Engineer: What is the target, and where does the binder sit?

Analyst: It is a thioredoxin family protein from Flavobacterium. A 73-residue minibinder lies against a helical stretch of its surface and the neighboring loops. All the structures and binding changes here are computed from predicted interfaces, not measured.

Engineer: The target sequence is: MGFFSNSVSEDTASWVALTDTSQLEDQGILVVLKHSTRCIVSKTVLKELNRSLEFNNATFLYLDLLQYRSISNYIAEKYGIHHESPQLLVISDGKVNYAASHSSIDSEVVNRMLNQ

The starting binder is: SFLAGYSRAEKKAIRKRAIDLIYAYYKKNGIDPDEYDDEDMQPVGEKYSDNDAEWDIVLEKLGAYAEELARQQ

What does the site offer?

Analyst: The target presents hydrophobic Ile40 and Val41, then Thr44 and the charged Lys43, Lys47, Glu48 and Arg51. Its loops add Arg38, His83, Ser85, His102, Ser103 and Asp106. The binder meets these with three helices and the loop after helix 1. Each mutant is built on the running best and compared with it, beginning with the starting design.

Engineer: Is the D32E mutant a stronger binder?

Analyst: No, it is predicted to be far weaker. The binder's loop residue Asp32 only grazes target Arg69. Glutamate keeps the charge and adds length, but the mutant has no reliable modelled placement, so the cause is uncertain.

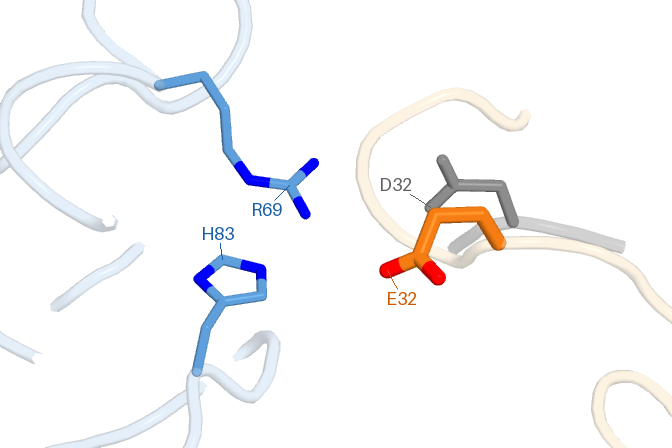
D32E near target Arg69 and His83, with the old side chain gray, the new one orange and target residues blue. Each close-up shows one of several predicted models, with close polar atoms joined by dashes; the text follows the consensus of the predictions, so the two can differ.

Engineer: Would D20N outcompete the running best for the target?

Analyst: No, it would plausibly lose, by a wide predicted margin. Asp20, on the binder's helix 1, hydrogen-bonds to target Ser103. Asparagine is similar in size, neutral and still capable of hydrogen bonding. Again the predicted complex is too uncertain to show what goes wrong.

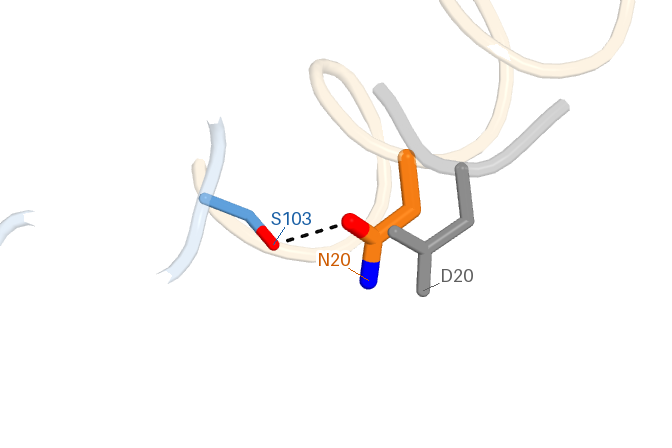
D20N beside target Ser103.

Engineer: In what direction, if any, would D37E move binding?

Analyst: Sharply upward in the prediction, making it the running best. In the binder's loop, Asp37 rests against target Arg38, while Glu37 only brushes it. Binder Asp38 also leaves target Cys39. The gains are on helix 1: Lys12 forms a salt bridge with target Glu108, Arg15 bonds to the backbone of target Ile105, and Lys16 bonds to target Ser103. The longer side chain may let the binder settle differently, but its own contacts don't explain the gain.

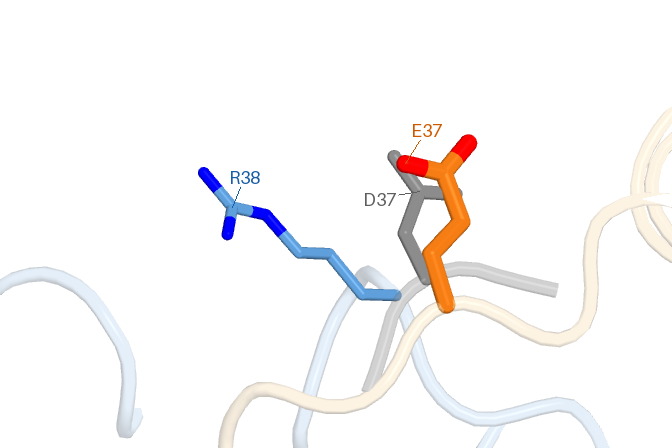
D37E beside target Arg38.

Engineer: Would ordering N51S give me a better binder than I have now?

Analyst: No, expect an equivalent one. Both asparagine and the smaller serine make only glancing contact with target Arg51 from this binder loop, so there seems little to gain or lose. Asn51 stays.

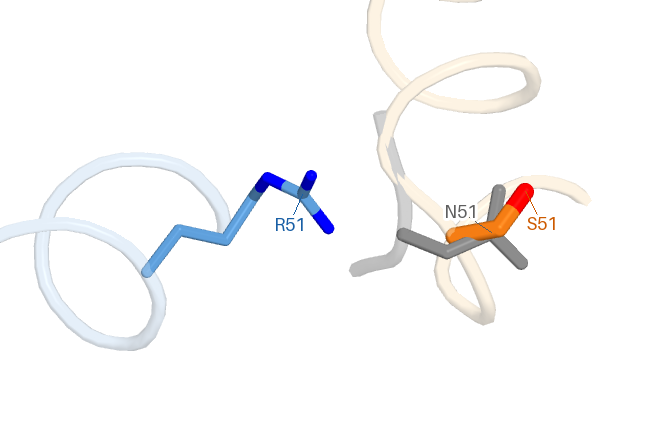
N51S near target Arg51.

Engineer: Claim: G45Y binds better than the running best. Agree or disagree?

Analyst: Agree, it is predicted to bind better, and it carries forward. Gly45, on the binder's helix 2, hardly reaches the target. Tyrosine lies against target Ile40 and Lys43 and hydrogen-bonds to target Thr44. Its ring probably covers surface that glycine leaves open, while its hydroxyl suits the polar neighbor. Other contacts shift too: binder Trp55 gains a hydrogen bond to target Glu48, while binder Lys12 loses target Glu108.

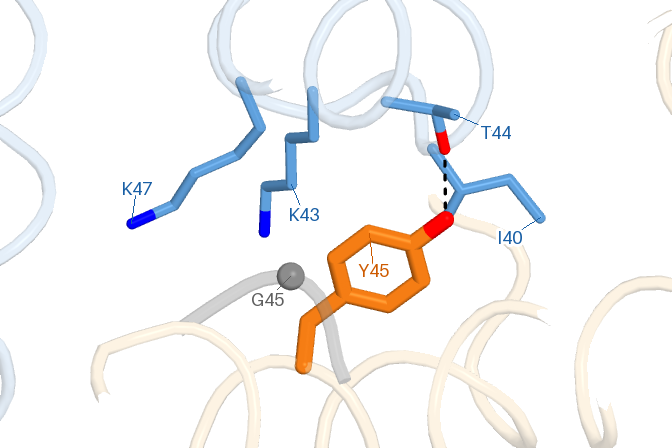
G45Y among target Ile40, Lys43, Thr44 and Lys47.

Engineer: Judge I14Y+Q42N+V58K: does binding drop?

Analyst: No, predicted binding climbs, and all three changes join the running best. Position 14, on helix 1, has no lasting target contact either way. On helix 2, Asn42 keeps glutamine's hydrogen bond to target Lys43 but gives up the one to target Arg38's backbone. On helix 3, Lys58 replaces a valine with no stable contact at this stage, putting positive charge near target Lys47. Elsewhere, binder Tyr26 gains contact with target Cys39, binder Asp38 with target Ile40's backbone, and binder Tyr45 with target Lys47. Those adjustments may help, but no single change can take the credit.

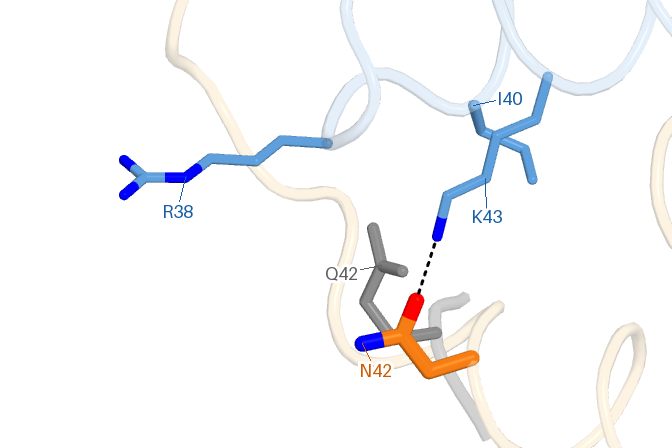
Q42N near target Arg38, Ile40 and Lys43.

Engineer: Is the K16Q mutant a stronger binder?

Analyst: No, it is expected to bind about as well. Lys16, on the binder's helix 1, leans on target Ser103 and hydrogen-bonds to it. Glutamine keeps the packing and bonds to that serine's backbone instead, suggesting that positive charge is optional here. Lys16 stays.

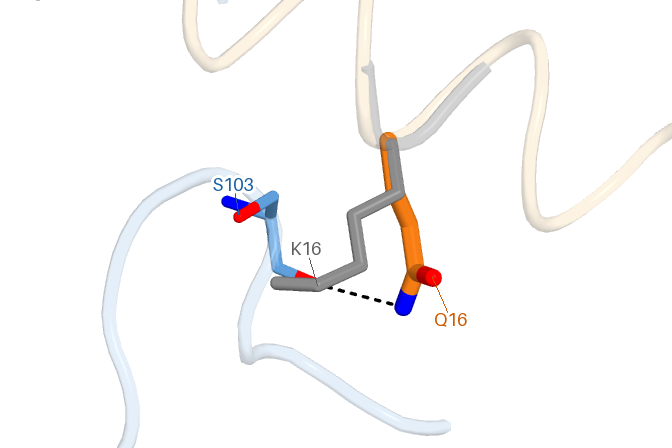
K16Q beside target Ser103.

Engineer: Would D38I+D50W+W55Y outcompete the running best?

Analyst: No, it is predicted to lose heavily. In one binder loop, Ile38 loses aspartate's hydrogen bond to target Ile40's backbone and most of its packing. In another, Trp50 still touches target Lys47 but loses Asp50's salt bridge to it, along with a backbone bond to target Arg51. On helix 3, Tyr55 keeps the hydrogen bond to target Glu48, but no longer packs against it or target Thr44 as tryptophan does. Any of these losses could contribute.

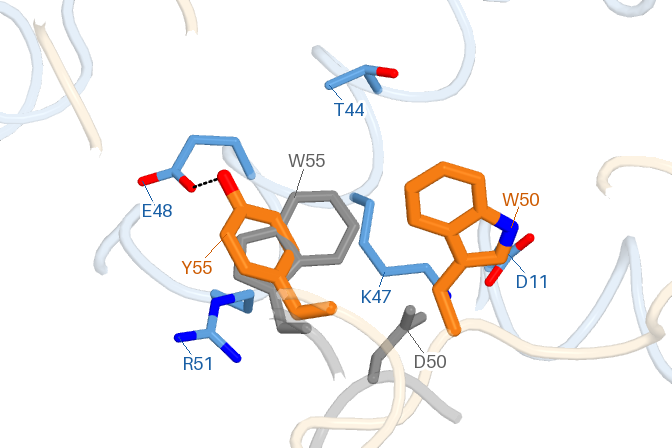
W55Y and D50W with target Asp11, Thr44, Lys47, Glu48 and Arg51.

Engineer: In what direction, if any, would K16R move binding?

Analyst: Predicted binding stays put, so Lys16 remains. Arginine on helix 1 still rests on target Ser103, bonds to its backbone and adds a salt bridge to target Asp106. Binder Lys12 also regains target Glu108. Exposed charge pairs often yield little because they compete with water, which may be why lysine, glutamine and arginine fare alike here.

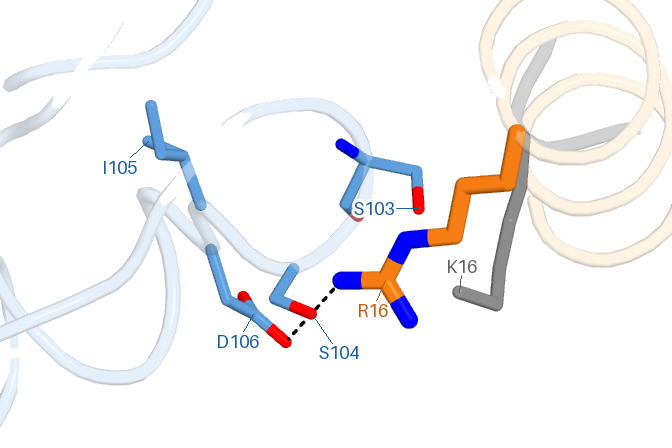
K16R alongside target Ser103, Ser104, Ile105 and Asp106.

Engineer: Would ordering I19L give me a better binder?

Analyst: No, an equivalent one by prediction. Ile19, on the binder's helix 1, nestles against target Val41, His102 and Ser103. Leucine trades His102 for target Thr44 and keeps the others. Either hydrophobic shape seems to cover this patch adequately, and Ile19 stays.

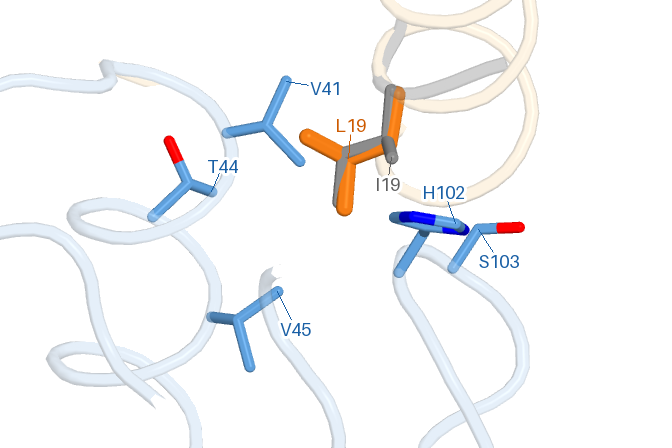
I19L among target Val41, Thr44, Val45, His102 and Ser103.

Engineer: Claim: D38F binds better than the running best. Agree or disagree?

Analyst: Disagree; its predicted binding is much worse. The binder's loop residue Asp38 packs against target Ile40 and hydrogen-bonds to its backbone. Phenylalanine does neither and merely skims target Arg38. Despite the hydrophobic neighbor, this spot appears to need a small hydrogen-bond acceptor, which also fits the mutant containing D38I.

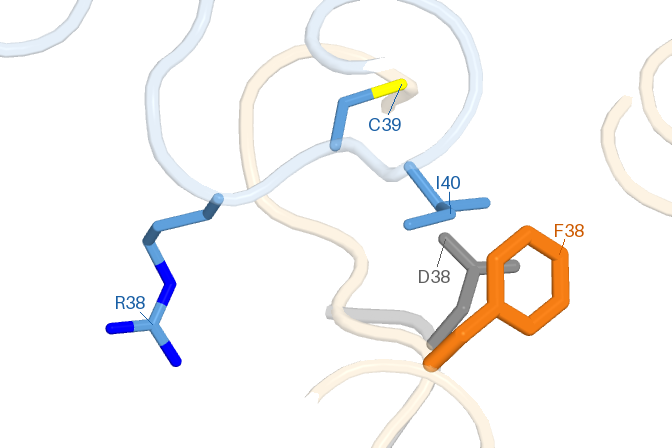
D38F near target Arg38, Cys39 and Ile40.

Engineer: Judge K12G+D20V+E35Q: does binding drop?

Analyst: Yes, it drops steeply in the prediction. On helix 1, Gly12 loses lysine's salt bridge to target Asp106, and Val20 loses aspartate's hydrogen bond to target Ser103. In the loop, Gln35 leaves target Leu66, where glutamate rests, and only grazes target Arg69. Binder Lys16 loses its bond to target Ser103 as well. Glycine may also loosen the helix, but the effects can't be separated.

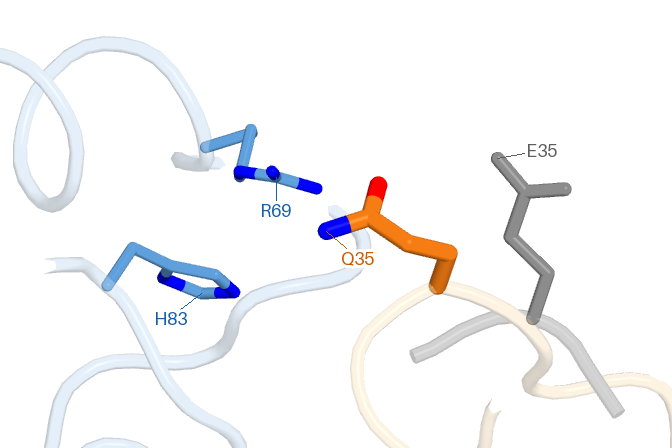
E35Q near target Arg69 and His83, with the old binder laid onto the new pose.

Engineer: Is the D20Y mutant a stronger binder?

Analyst: No, it is modelled as about equal, so Asp20 stays. Tyrosine on helix 1 gives up the hydrogen bond to target Ser103. Meanwhile binder Lys16 switches to that serine's backbone, binder Tyr23 bonds to target Glu84, and binder Lys12 pairs with target Glu108. These may compensate. Neither Asp20's charge nor its hydrogen bond looks indispensable, which leaves the D20N result unexplained.

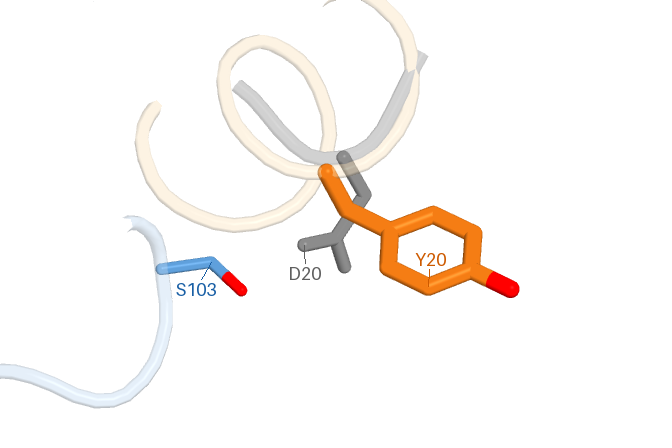
D20Y beside target Ser103.

Engineer: Would D34N+E35N+E37D outcompete the running best?

Analyst: No, the prediction has it losing. All three changes lie in the loop after helix 1. Asn34 retains aspartate's contacts with target Ser36, Leu65, His83 and Ser85. Asn35 stays against target Leu66 and adds a hydrogen bond to target Arg38. Asp37, however, hardly meets that arginine, which Glu37 packs against in the running best. Undoing D37E is a plausible cause, though the loop also loses negative charge at the other two positions.

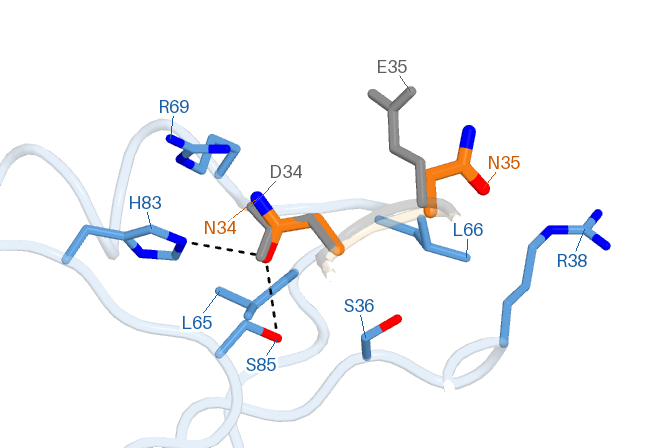
D34N and E35N with target Ser36, Arg38, Leu65, Leu66, Arg69, His83 and Ser85.

Engineer: In what direction, if any, would P33S move binding?

Analyst: Neither way, according to the prediction. The binder's loop residue Pro33 has only faint contact with target Ser36, Cys39 and Ser85. Serine adds a hydrogen bond to the backbone of target Ser85, but losing proline's rigidity may offset that. Pro33 stays.

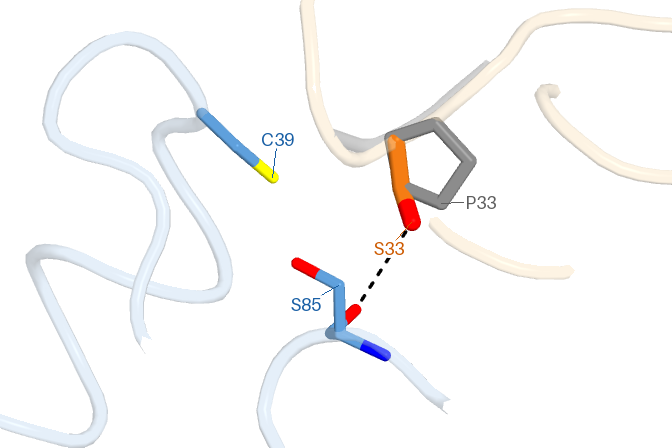
P33S near target Cys39 and Ser85.

Engineer: Would ordering K58E give me a better binder?

Analyst: No, expect a much worse one. On helix 3, glutamate replaces Lys58's like-charge approach to target Lys47 with a salt bridge. However, binder Asp50 loses both its salt bridge and its packing with that same lysine. Glu58 may draw the target's side chain away from a more useful partner, so a pairing that looks attractive alone could disrupt its neighbors.

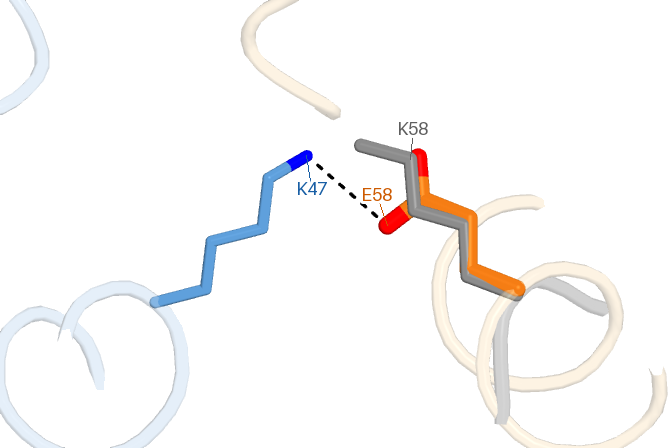
K58E beside target Lys47.

Engineer: Claim: K12H+R15K+E35D binds better than the running best. Agree or disagree?

Analyst: Disagree; it is predicted to bind worse. On helix 1, His12 loses the salt bridge to target Asp106, while Lys15 keeps arginine's pairing with target Glu48 but no longer covers target Thr44. In the loop, Asp35 only brushes target Leu66. Binder Trp55 also loses its hydrogen bond to target Glu48. Reduced reach may be the common problem, though no change is isolated.

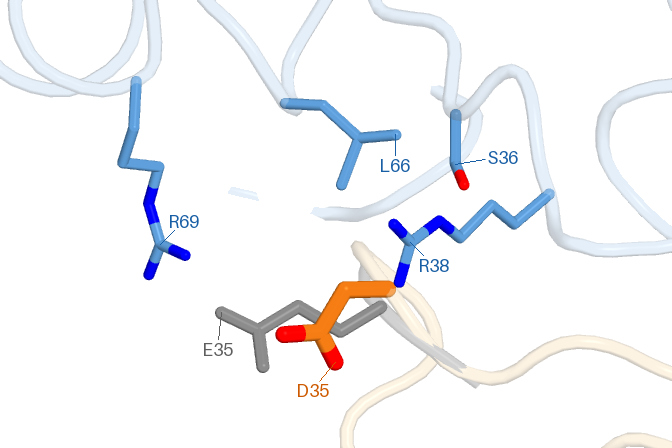
E35D near target Ser36, Arg38, Leu66 and Arg69.

Engineer: Which design comes out best overall?

Analyst: The one carrying I14Y+D37E+Q42N+G45Y+V58K. It has a confidently modelled interface and is predicted to bind far better than the start.

Its sequence is: SFLAGYSRAEKKAYRKRAIDLIYAYYKKNGIDPDEYEDEDMNPVYEKYSDNDAEWDIKLEKLGAYAEELARQQ

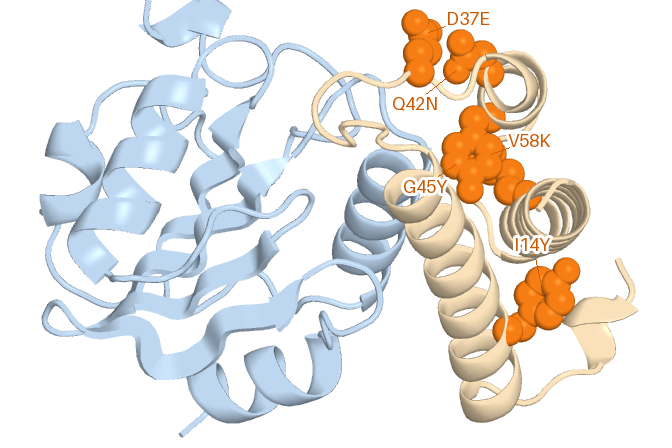
The whole final complex, with the target pale blue, the binder pale orange and the side chains that differ from the start as orange spheres.

Engineer: So what does this target want from a binder?

Analyst: The predictions favor hydrophobic and aromatic cover around target Ile40, Val41 and Thr44. Binder Ile19, Ile22, Tyr26, Met41, Tyr45 and Leu62 supply it, with Trp55 extending toward target Arg51. Tyrosine at 45 has direct support, and leucine serves as well as isoleucine at 19.

In the binder's loop, they favor glutamate at 37 and aspartate at 38, where it can meet the target's backbone. Around the edge, the best design pairs binder Lys12 with target Asp106, binder Arg15 with target Glu48, and binder Asp50 with target Lys47, though those positions change only in combinations. Binder position 16 accepts several long polar side chains.

The predictions argue against hydrophobic replacements at binder position 38, glutamate at 58 and, with less certain structures, glutamate at 32 or asparagine at 20. They favor adding a hydrogen bond or salt bridge only where the surrounding contacts survive, and even then it may bring no gain.